# Designing a minibinder against ribosomal protein uL22

The site on bacterial large ribosomal subunit protein uL22 posed a problem of mixed chemistry. A helix displayed tyrosine, methionine and leucine side chains, bordered by lysines and other polar residues. A binder had to cover the greasy patch while leaving nearby charges in water or supplying partners for them.

Target sequence: MISKAVSKYVRRTPRKVNHVLRTIRGKNVDYAFMLLKTLKQASKDDVSKTLKSAVSNAFEKGFTDSQRIFISQAYSTEGPILKRFKPRAMGRATRRLKRLSHITIILEEKIV

Starting binder, 68 residues: DEVLEMARRFFPLELYEAVARNRDRLEAYLREEMARRGVSRASDMPSDDMARVLQEMERMAREELANQ

Computed backbone of the complex, before any changes:
């Protein structure tokens, strides 16, 4: 492992995020960024941001050759459920359950 | 050899042998896509087009790997 980035409390479900993560898992980071640009899913933006953070962390450690950087792990885990509602006058109450996600991307250097 | 270079740059190690075995087919595909876009080098393709070409080449390589 040369770098790791985590985006916590992402306002996407883990399933939607994992769909995007599957597309880039195991790929070179330049290839992964190109793939993310072609996707229509809104989760791509959250994944792209996390990937950019992981690459930036790798650059800070001196791993600046992006051709040798691969996504070794890319997964989303279930975060807390955000329980929000605002009781209204006149007895209308709407409960909203919003499942959050944590996105983890781990980069490694390609050996040989 | 552009096909082998692209595989080394963008694909995981598990696909290298499959790319090499399927090299002629992958090269024919790559040259067709380059010709359709009027480019003489794969690196000259717009990134959206490169992503699509790489995805198809990866699919072809994984299909070859699965048929082993």
């Amino acid at each position: 492992m040369i770098s790791k980035a985590v985006s916590k409390y992402v306002r996407r479900t883990p399933r939607k995020v994992n769909h995007v993560l599957r597309t880039i898992r195991g790929k070179n980071v330049d290839y992964a960024f190109m793939l993310l640009k072609t996707l229509k899913q809104a989760s791509k933006d959250d994944v792209s941001k996390t990937l950019k953070s992981a690459v930036s962390n790798a650059f800070e450690k001196g791993f600046t050759d992006s051709q040798r950087i691969f996504i070794s792990q890319a997964y989303s885990t279930e975060g807390p459920i955000l329980k929000r509602f605002k009781p209204r006058a006149m007895g209308r109450a709407t409960r909203r359950l919003k499942r959050l996600s944590h996105i983890t991307i781990i980069l490694e250097e390609k050996i040989v | 050899d552009e096909v082998l270079e692209m595989a080394r740059r963008f694909f995981p190690l598990e696909l290298y042998e499959a790319v090499a075995r399927n090299r002629d087919r992958l090269e024919a595909y790559l040259r067709e896509e380059m010709a359709r876009r009027g480019v003489s080098r794969a690196s000259d393709m717009p990134s959206d087009d490169m992503a699509r070409v790489l995805q198809e080449m990866e699919r072809m390589a994984r299909e070859e790997l699965a048929n082993q």

All structures and binding outcomes described here were computed, not measured.

Initially, the binder's first and third helices met around target Y31, M34 and L35, while Y16 in its second helix hydrogen-bonded to target K110. Each mutant of the binder was compared with the baseline, the best design up to that point.

1. L54→K/Q55→M changed two residues in the third helix whose backbones hydrogen-bonded to target Y31. L54 also lay against that ring, and Q55 against target L35. The pair was predicted to be very harmful, and no reliable binding geometry emerged. Burying a lysine's charge may have been costly, although the methionine could have contributed.

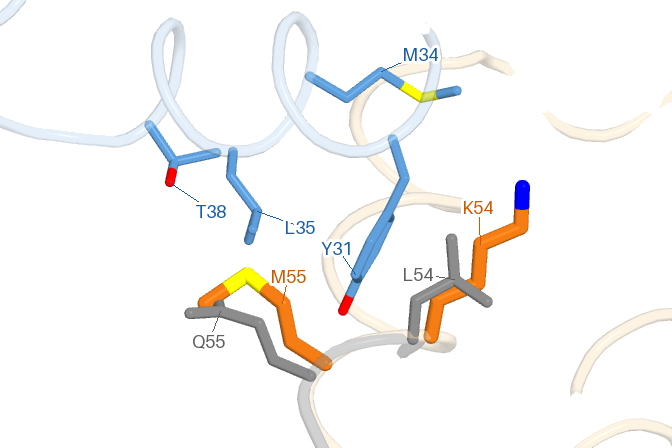
L54→K/Q55→M near target Y31, M34, L35 and T38, with old side chains gray, new ones orange and target residues blue. Here and below, any dashes link polar atoms that lie close in one sampled model; the text goes by what most predictions agree on, which may be fewer bonds.

2. L13→R/L54→F replaced one leucine that grazed target K110 and I111 and another that rested on target Y31. This combination was predicted to be harmful. The binder's placement became uncertain, but arginine might have been repelled by the target lysine, or the rigid phenylalanine might have fitted poorly.

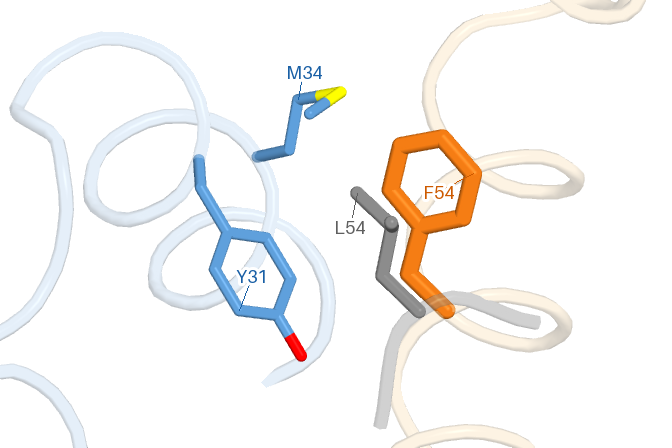
L54→F beside target Y31 and M34.

3. R9→Q/V53→R shortened an arginine lying against target Q67 and put a charge on a position with no lasting target contact. The prediction was harmful, with no dependable model of the complex. Glutamine may have lacked the arginine's reach; the contacts offered no explanation for any effect at position 53.

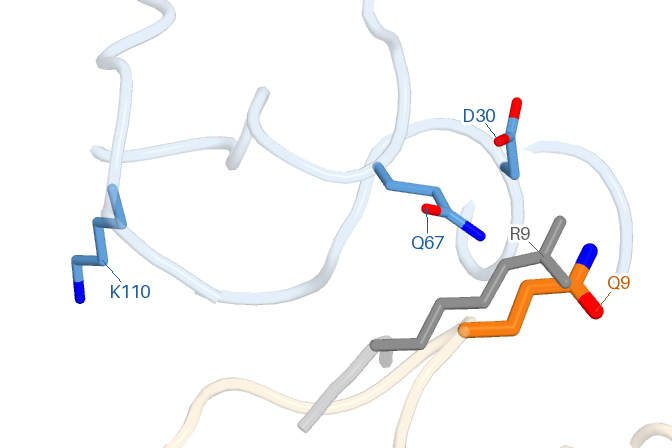
R9→Q with target D30, Q67 and K110.

4. F10→V/L54→M altered two hydrophobic neighbors of target Y31, of which F10 also touched target M34. Although both replacements were nonpolar, the mutant was predicted to be severely harmful and could not be placed with confidence. Shape probably mattered as well as greasiness: valine covers less surface than phenylalanine, and methionine is more flexible than leucine.

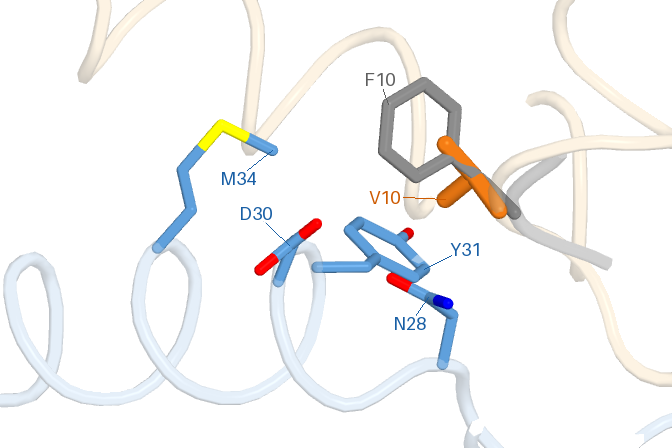
F10→V among target N28, D30, Y31 and M34.

5. R8→L/S47→R changed an arginine whose backbone hydrogen-bonded to target K110 and a serine that sat against target M34. Together they were predicted to be harmful, leaving no trustworthy contacts to inspect. A long, positive side chain at position 47 may have been unwelcome near target K37, though its effect was not isolated.

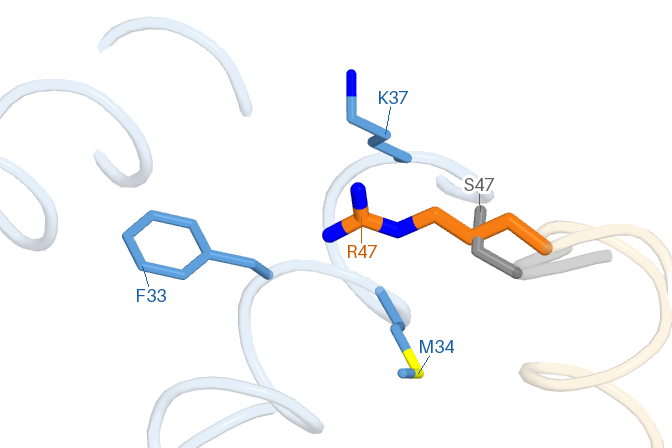
S47→R near target F33, M34 and K37.

6. R9→Y/F10→E/L13→Y involved the contact of R9 with target Q67, that of F10 with target Y31 and M34, and the faint touch of L13 on target K110 and I111. The predicted effect was strongly harmful, and the binding arrangement was unresolved. Putting a carboxylate where a ring had covered nonpolar surface was a plausible cause, but three simultaneous mutations could not be judged individually.

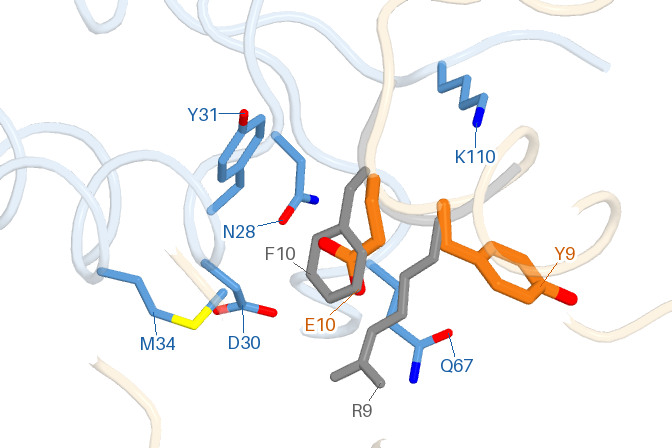
R9→Y/F10→E, laid onto the baseline's pose, with target N28, D30, Y31, M34, Q67 and K110.

7. R9→Y/S47→P replaced the arginine beside target Q67 and the serine beside target M34. This mutant was predicted to be helpful, and both mutations entered the baseline. Y9 hydrogen-bonded to target D30 and S66 and lay against target D30 and Q67, while P47 met target K37. Tyrosine probably suited this polar edge by offering both a flat surface and a hydroxyl, and proline may have steadied the start of the third helix. R9→Y had also appeared in mutant 6, a reminder that a losing combination does not condemn each member.

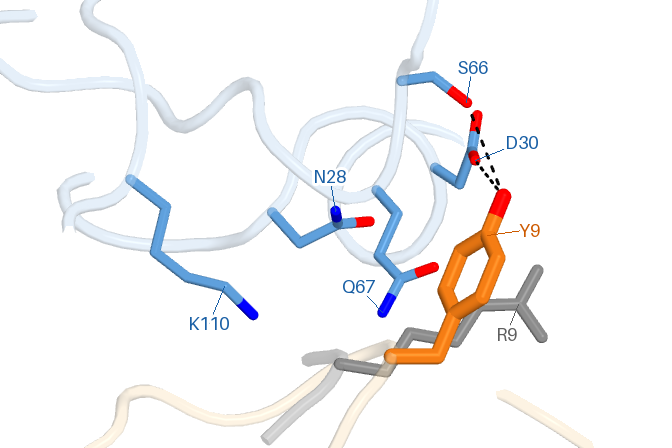
R9→Y with target N28, D30, S66, Q67 and K110.

8. L13→W/Q55→R enlarged two residues that, in the new baseline, brushed target I111 and leaned on target L35, respectively. The mutations were predicted to be very harmful. W13 made no persistent contact, R55 still lay against target L35, and the backbone of Y9 gained a hydrogen bond to target K110. These modest differences did not explain so large a setback.

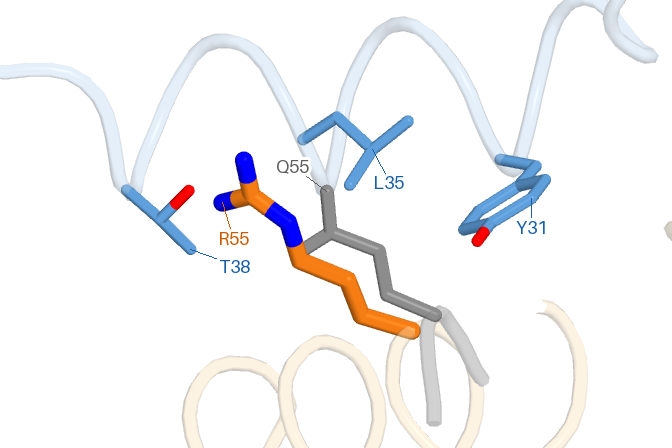
Q55→R beside target Y31, L35 and T38.

9. L13→V/E58→D removed one carbon from each side chain. L13 only skimmed target I111, whereas E58 formed a salt bridge with target K27 and a hydrogen bond with target Y31. Shortening them was predicted to be highly harmful, and no convincing complex was obtained. Aspartate kept the charge but may have been unable to reach both partners; a cost from valine, which favors helices less than leucine, was also possible.

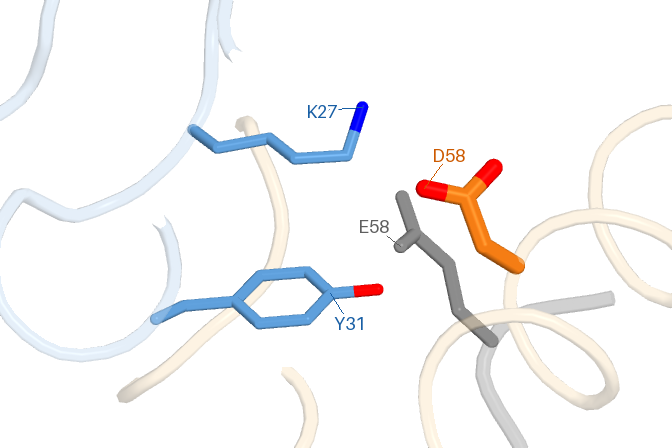
E58→D with target K27 and Y31.

10. R8→K/L13→M/D48→A changed three residues: R8 bonded through its backbone to target K110, L13 lightly touched target I111, and D48 rested against target K37. The set was predicted to be helpful, and all three mutations were carried forward. K8 kept the backbone bond, M13 reached target V112, and A48 made only glancing contact with target M34, K37 and T38. Methionine's length or alanine's preference for helices could have supplied the gain.

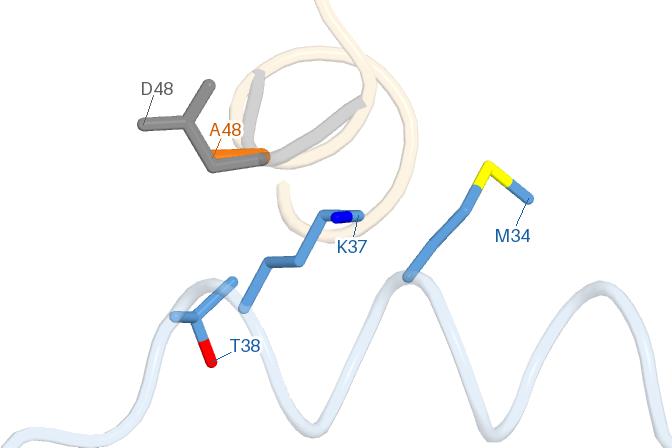
D48→A near target M34, K37 and T38.

11. Y9→H/L54→N replaced the leucine against target Y31 and a tyrosine that now touched target N28, D30 and Q67, hydrogen-bonding to D30 and, through its own backbone, to N28. The outcome was predicted to be very harmful, with no well-defined placement. Histidine may have fallen short of the tyrosine's partners, while asparagine put a polar amide where leucine had provided nonpolar cover.

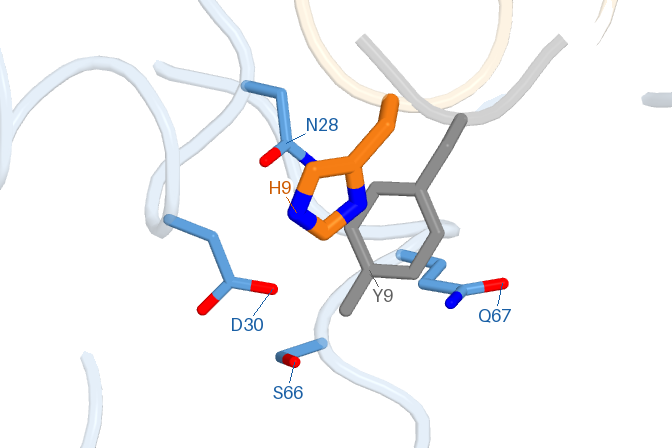
Y9→H among target N28, D30, S66 and Q67.

12. K8→G/F10→L/A48→Y changed the lysine whose backbone bonded to target K110, the ring against target Y31 and M34, and the alanine that skimmed target M34, K37 and T38. A strongly harmful effect was predicted, and the new contacts could not be assigned. Glycine could have loosened the first helix, leucine could have covered the patch less fully, or tyrosine could have crowded the target.

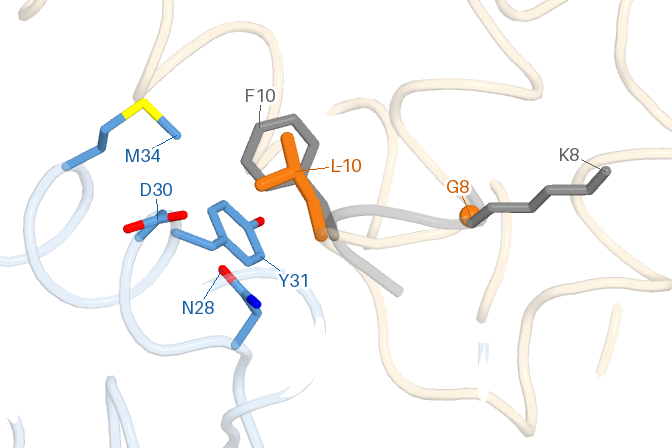
K8→G/F10→L with target N28, D30, Y31 and M34.

13. Y9→F/A48→L removed the hydroxyl from the tyrosine bonded to target D30 and enlarged the alanine near target M34, K37 and T38. These mutations were predicted to be severely harmful. No reliable complex was available, but phenylalanine could not have supplied the hydroxyl's hydrogen bond. That loss was a reasonable suspect, as was the fit of a branched, greasy leucine beside polar target residues.

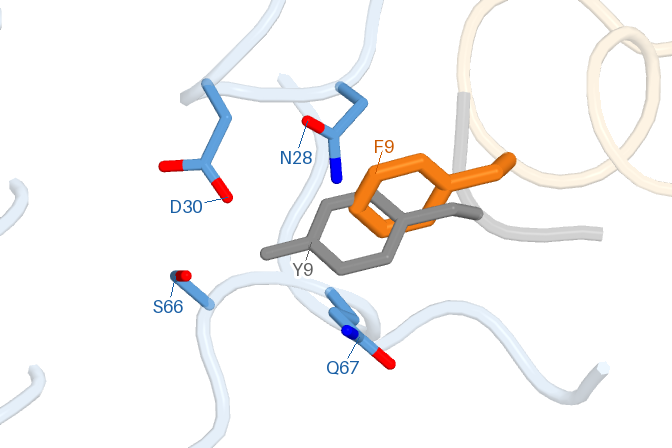
Y9→F beside target N28, D30, S66 and Q67.

14. A48→E/A51→G replaced two alanines, the first just touching target M34, K37 and T38 and the second seated on target M34 and L35. The pair was predicted to be helpful and joined the baseline. E48 lay along target K37 and T38, while G51 only grazed target Y31, M34, L35 and T38. Elsewhere, L54 regained its backbone hydrogen bond to target Y31, and E58 now pressed against that ring. Removing a methyl group may have let the helices settle together. Glutamate may also have suited the nearby positive charge, although no salt bridge was seen there.

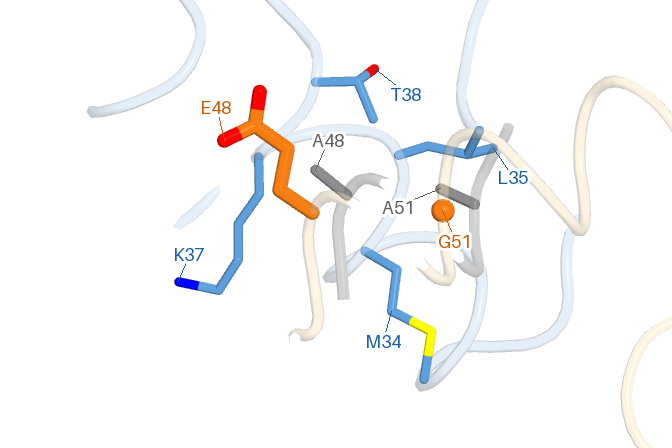
A48→E/A51→G with target M34, L35, K37 and T38.

15. Y9→R/F11→I/G51→A restored two starting residues and replaced a loop phenylalanine that rested on target Y31. Y9 had been hydrogen-bonding to target D30 and S66, and G51 had lightly touched the target helix. The combination was predicted to be highly harmful, and the binder had no clear position. Losing the tyrosine's bonds, losing aromatic contact and restoring the methyl group could each have played a part.

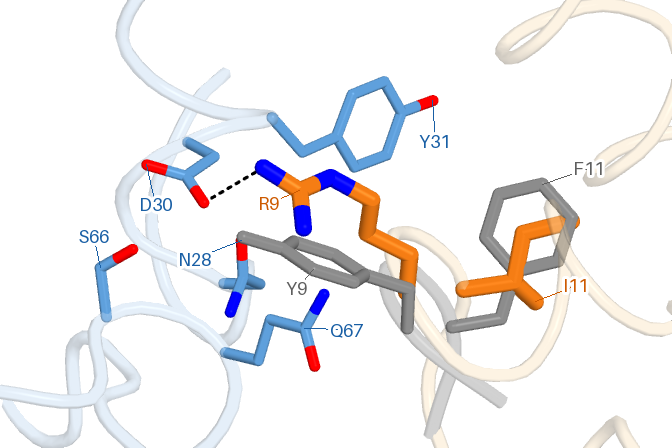
Y9→R/F11→I near target N28, D30, Y31, S66 and Q67.

16. F11→N/E48→D exchanged the ring beside target Y31 for a small amide and shortened the glutamate lying along target K37 and T38. This was predicted to be very harmful, with no credible bound arrangement. Both mutants lacking F11 had fared badly, suggesting that its ring mattered, but neither isolated it, and aspartate's shorter reach could also have counted.

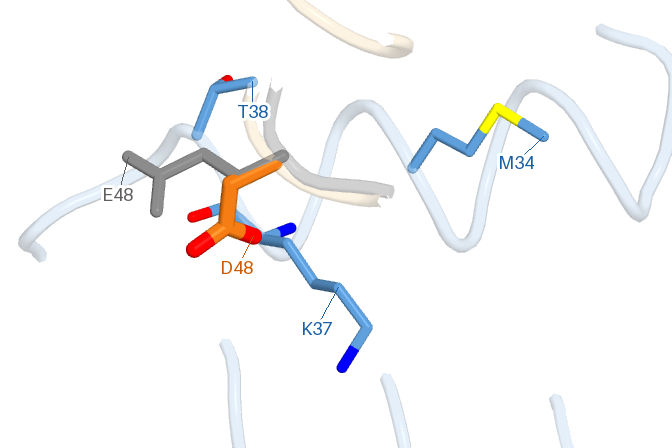
E48→D, laid onto the baseline's pose, with target M34, K37 and T38.

The best design was mutant 14, which carried R8→K/R9→Y/L13→M/S47→P/D48→E/A51→G relative to the start. It was predicted to be a far better binder than the starting design, and its interface was modelled with confidence.

Final sequence: DEVLEMAKYFFPMELYEAVARNRDRLEAYLREEMARRGVSRASDMPPEDMGRVLQEMERMAREELANQ

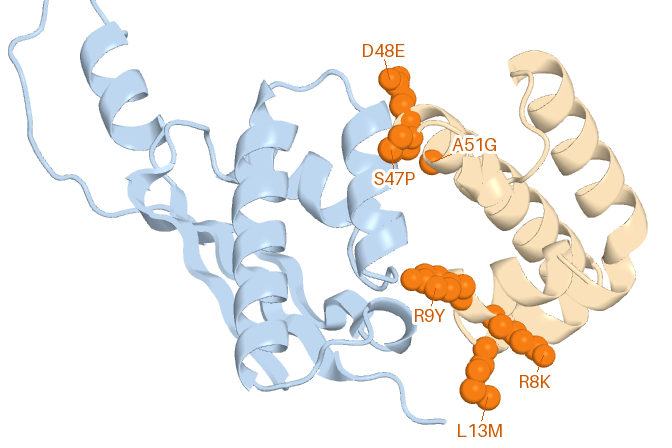
The final complex, with the target pale blue, the binder pale orange and side chains that differ from the start shown as orange spheres.

Overall, the predictions favored a closely fitted nonpolar center. Binder F10, F11 and L54 surrounded target Y31, F10 and M50 covered target M34, and Q55 lay on target L35. Target Y31 also hydrogen-bonded to the backbones of L54 and Q55 and to E58, whose long acidic side chain formed a salt bridge with target K27. Glycine at binder position 51 accompanied this fit.

At the edges, the predictions favored a ring bearing a hydroxyl at position 9, facing target D30 and S66, and proline and glutamate at positions 47 and 48, beside target K37. Binder R52 bonded to the backbone of target T38, while Y16 and the backbone of K8 held target K110.

Because every mutant combined mutations, these preferences remained inferences. With that caution, the predictions argued against replacing binder F10, F11 or L54, even with other hydrophobic residues, and against shortening E58, removing the hydroxyl of Y9, or placing arginine at position 47 or a bulky hydrophobic side chain at position 48.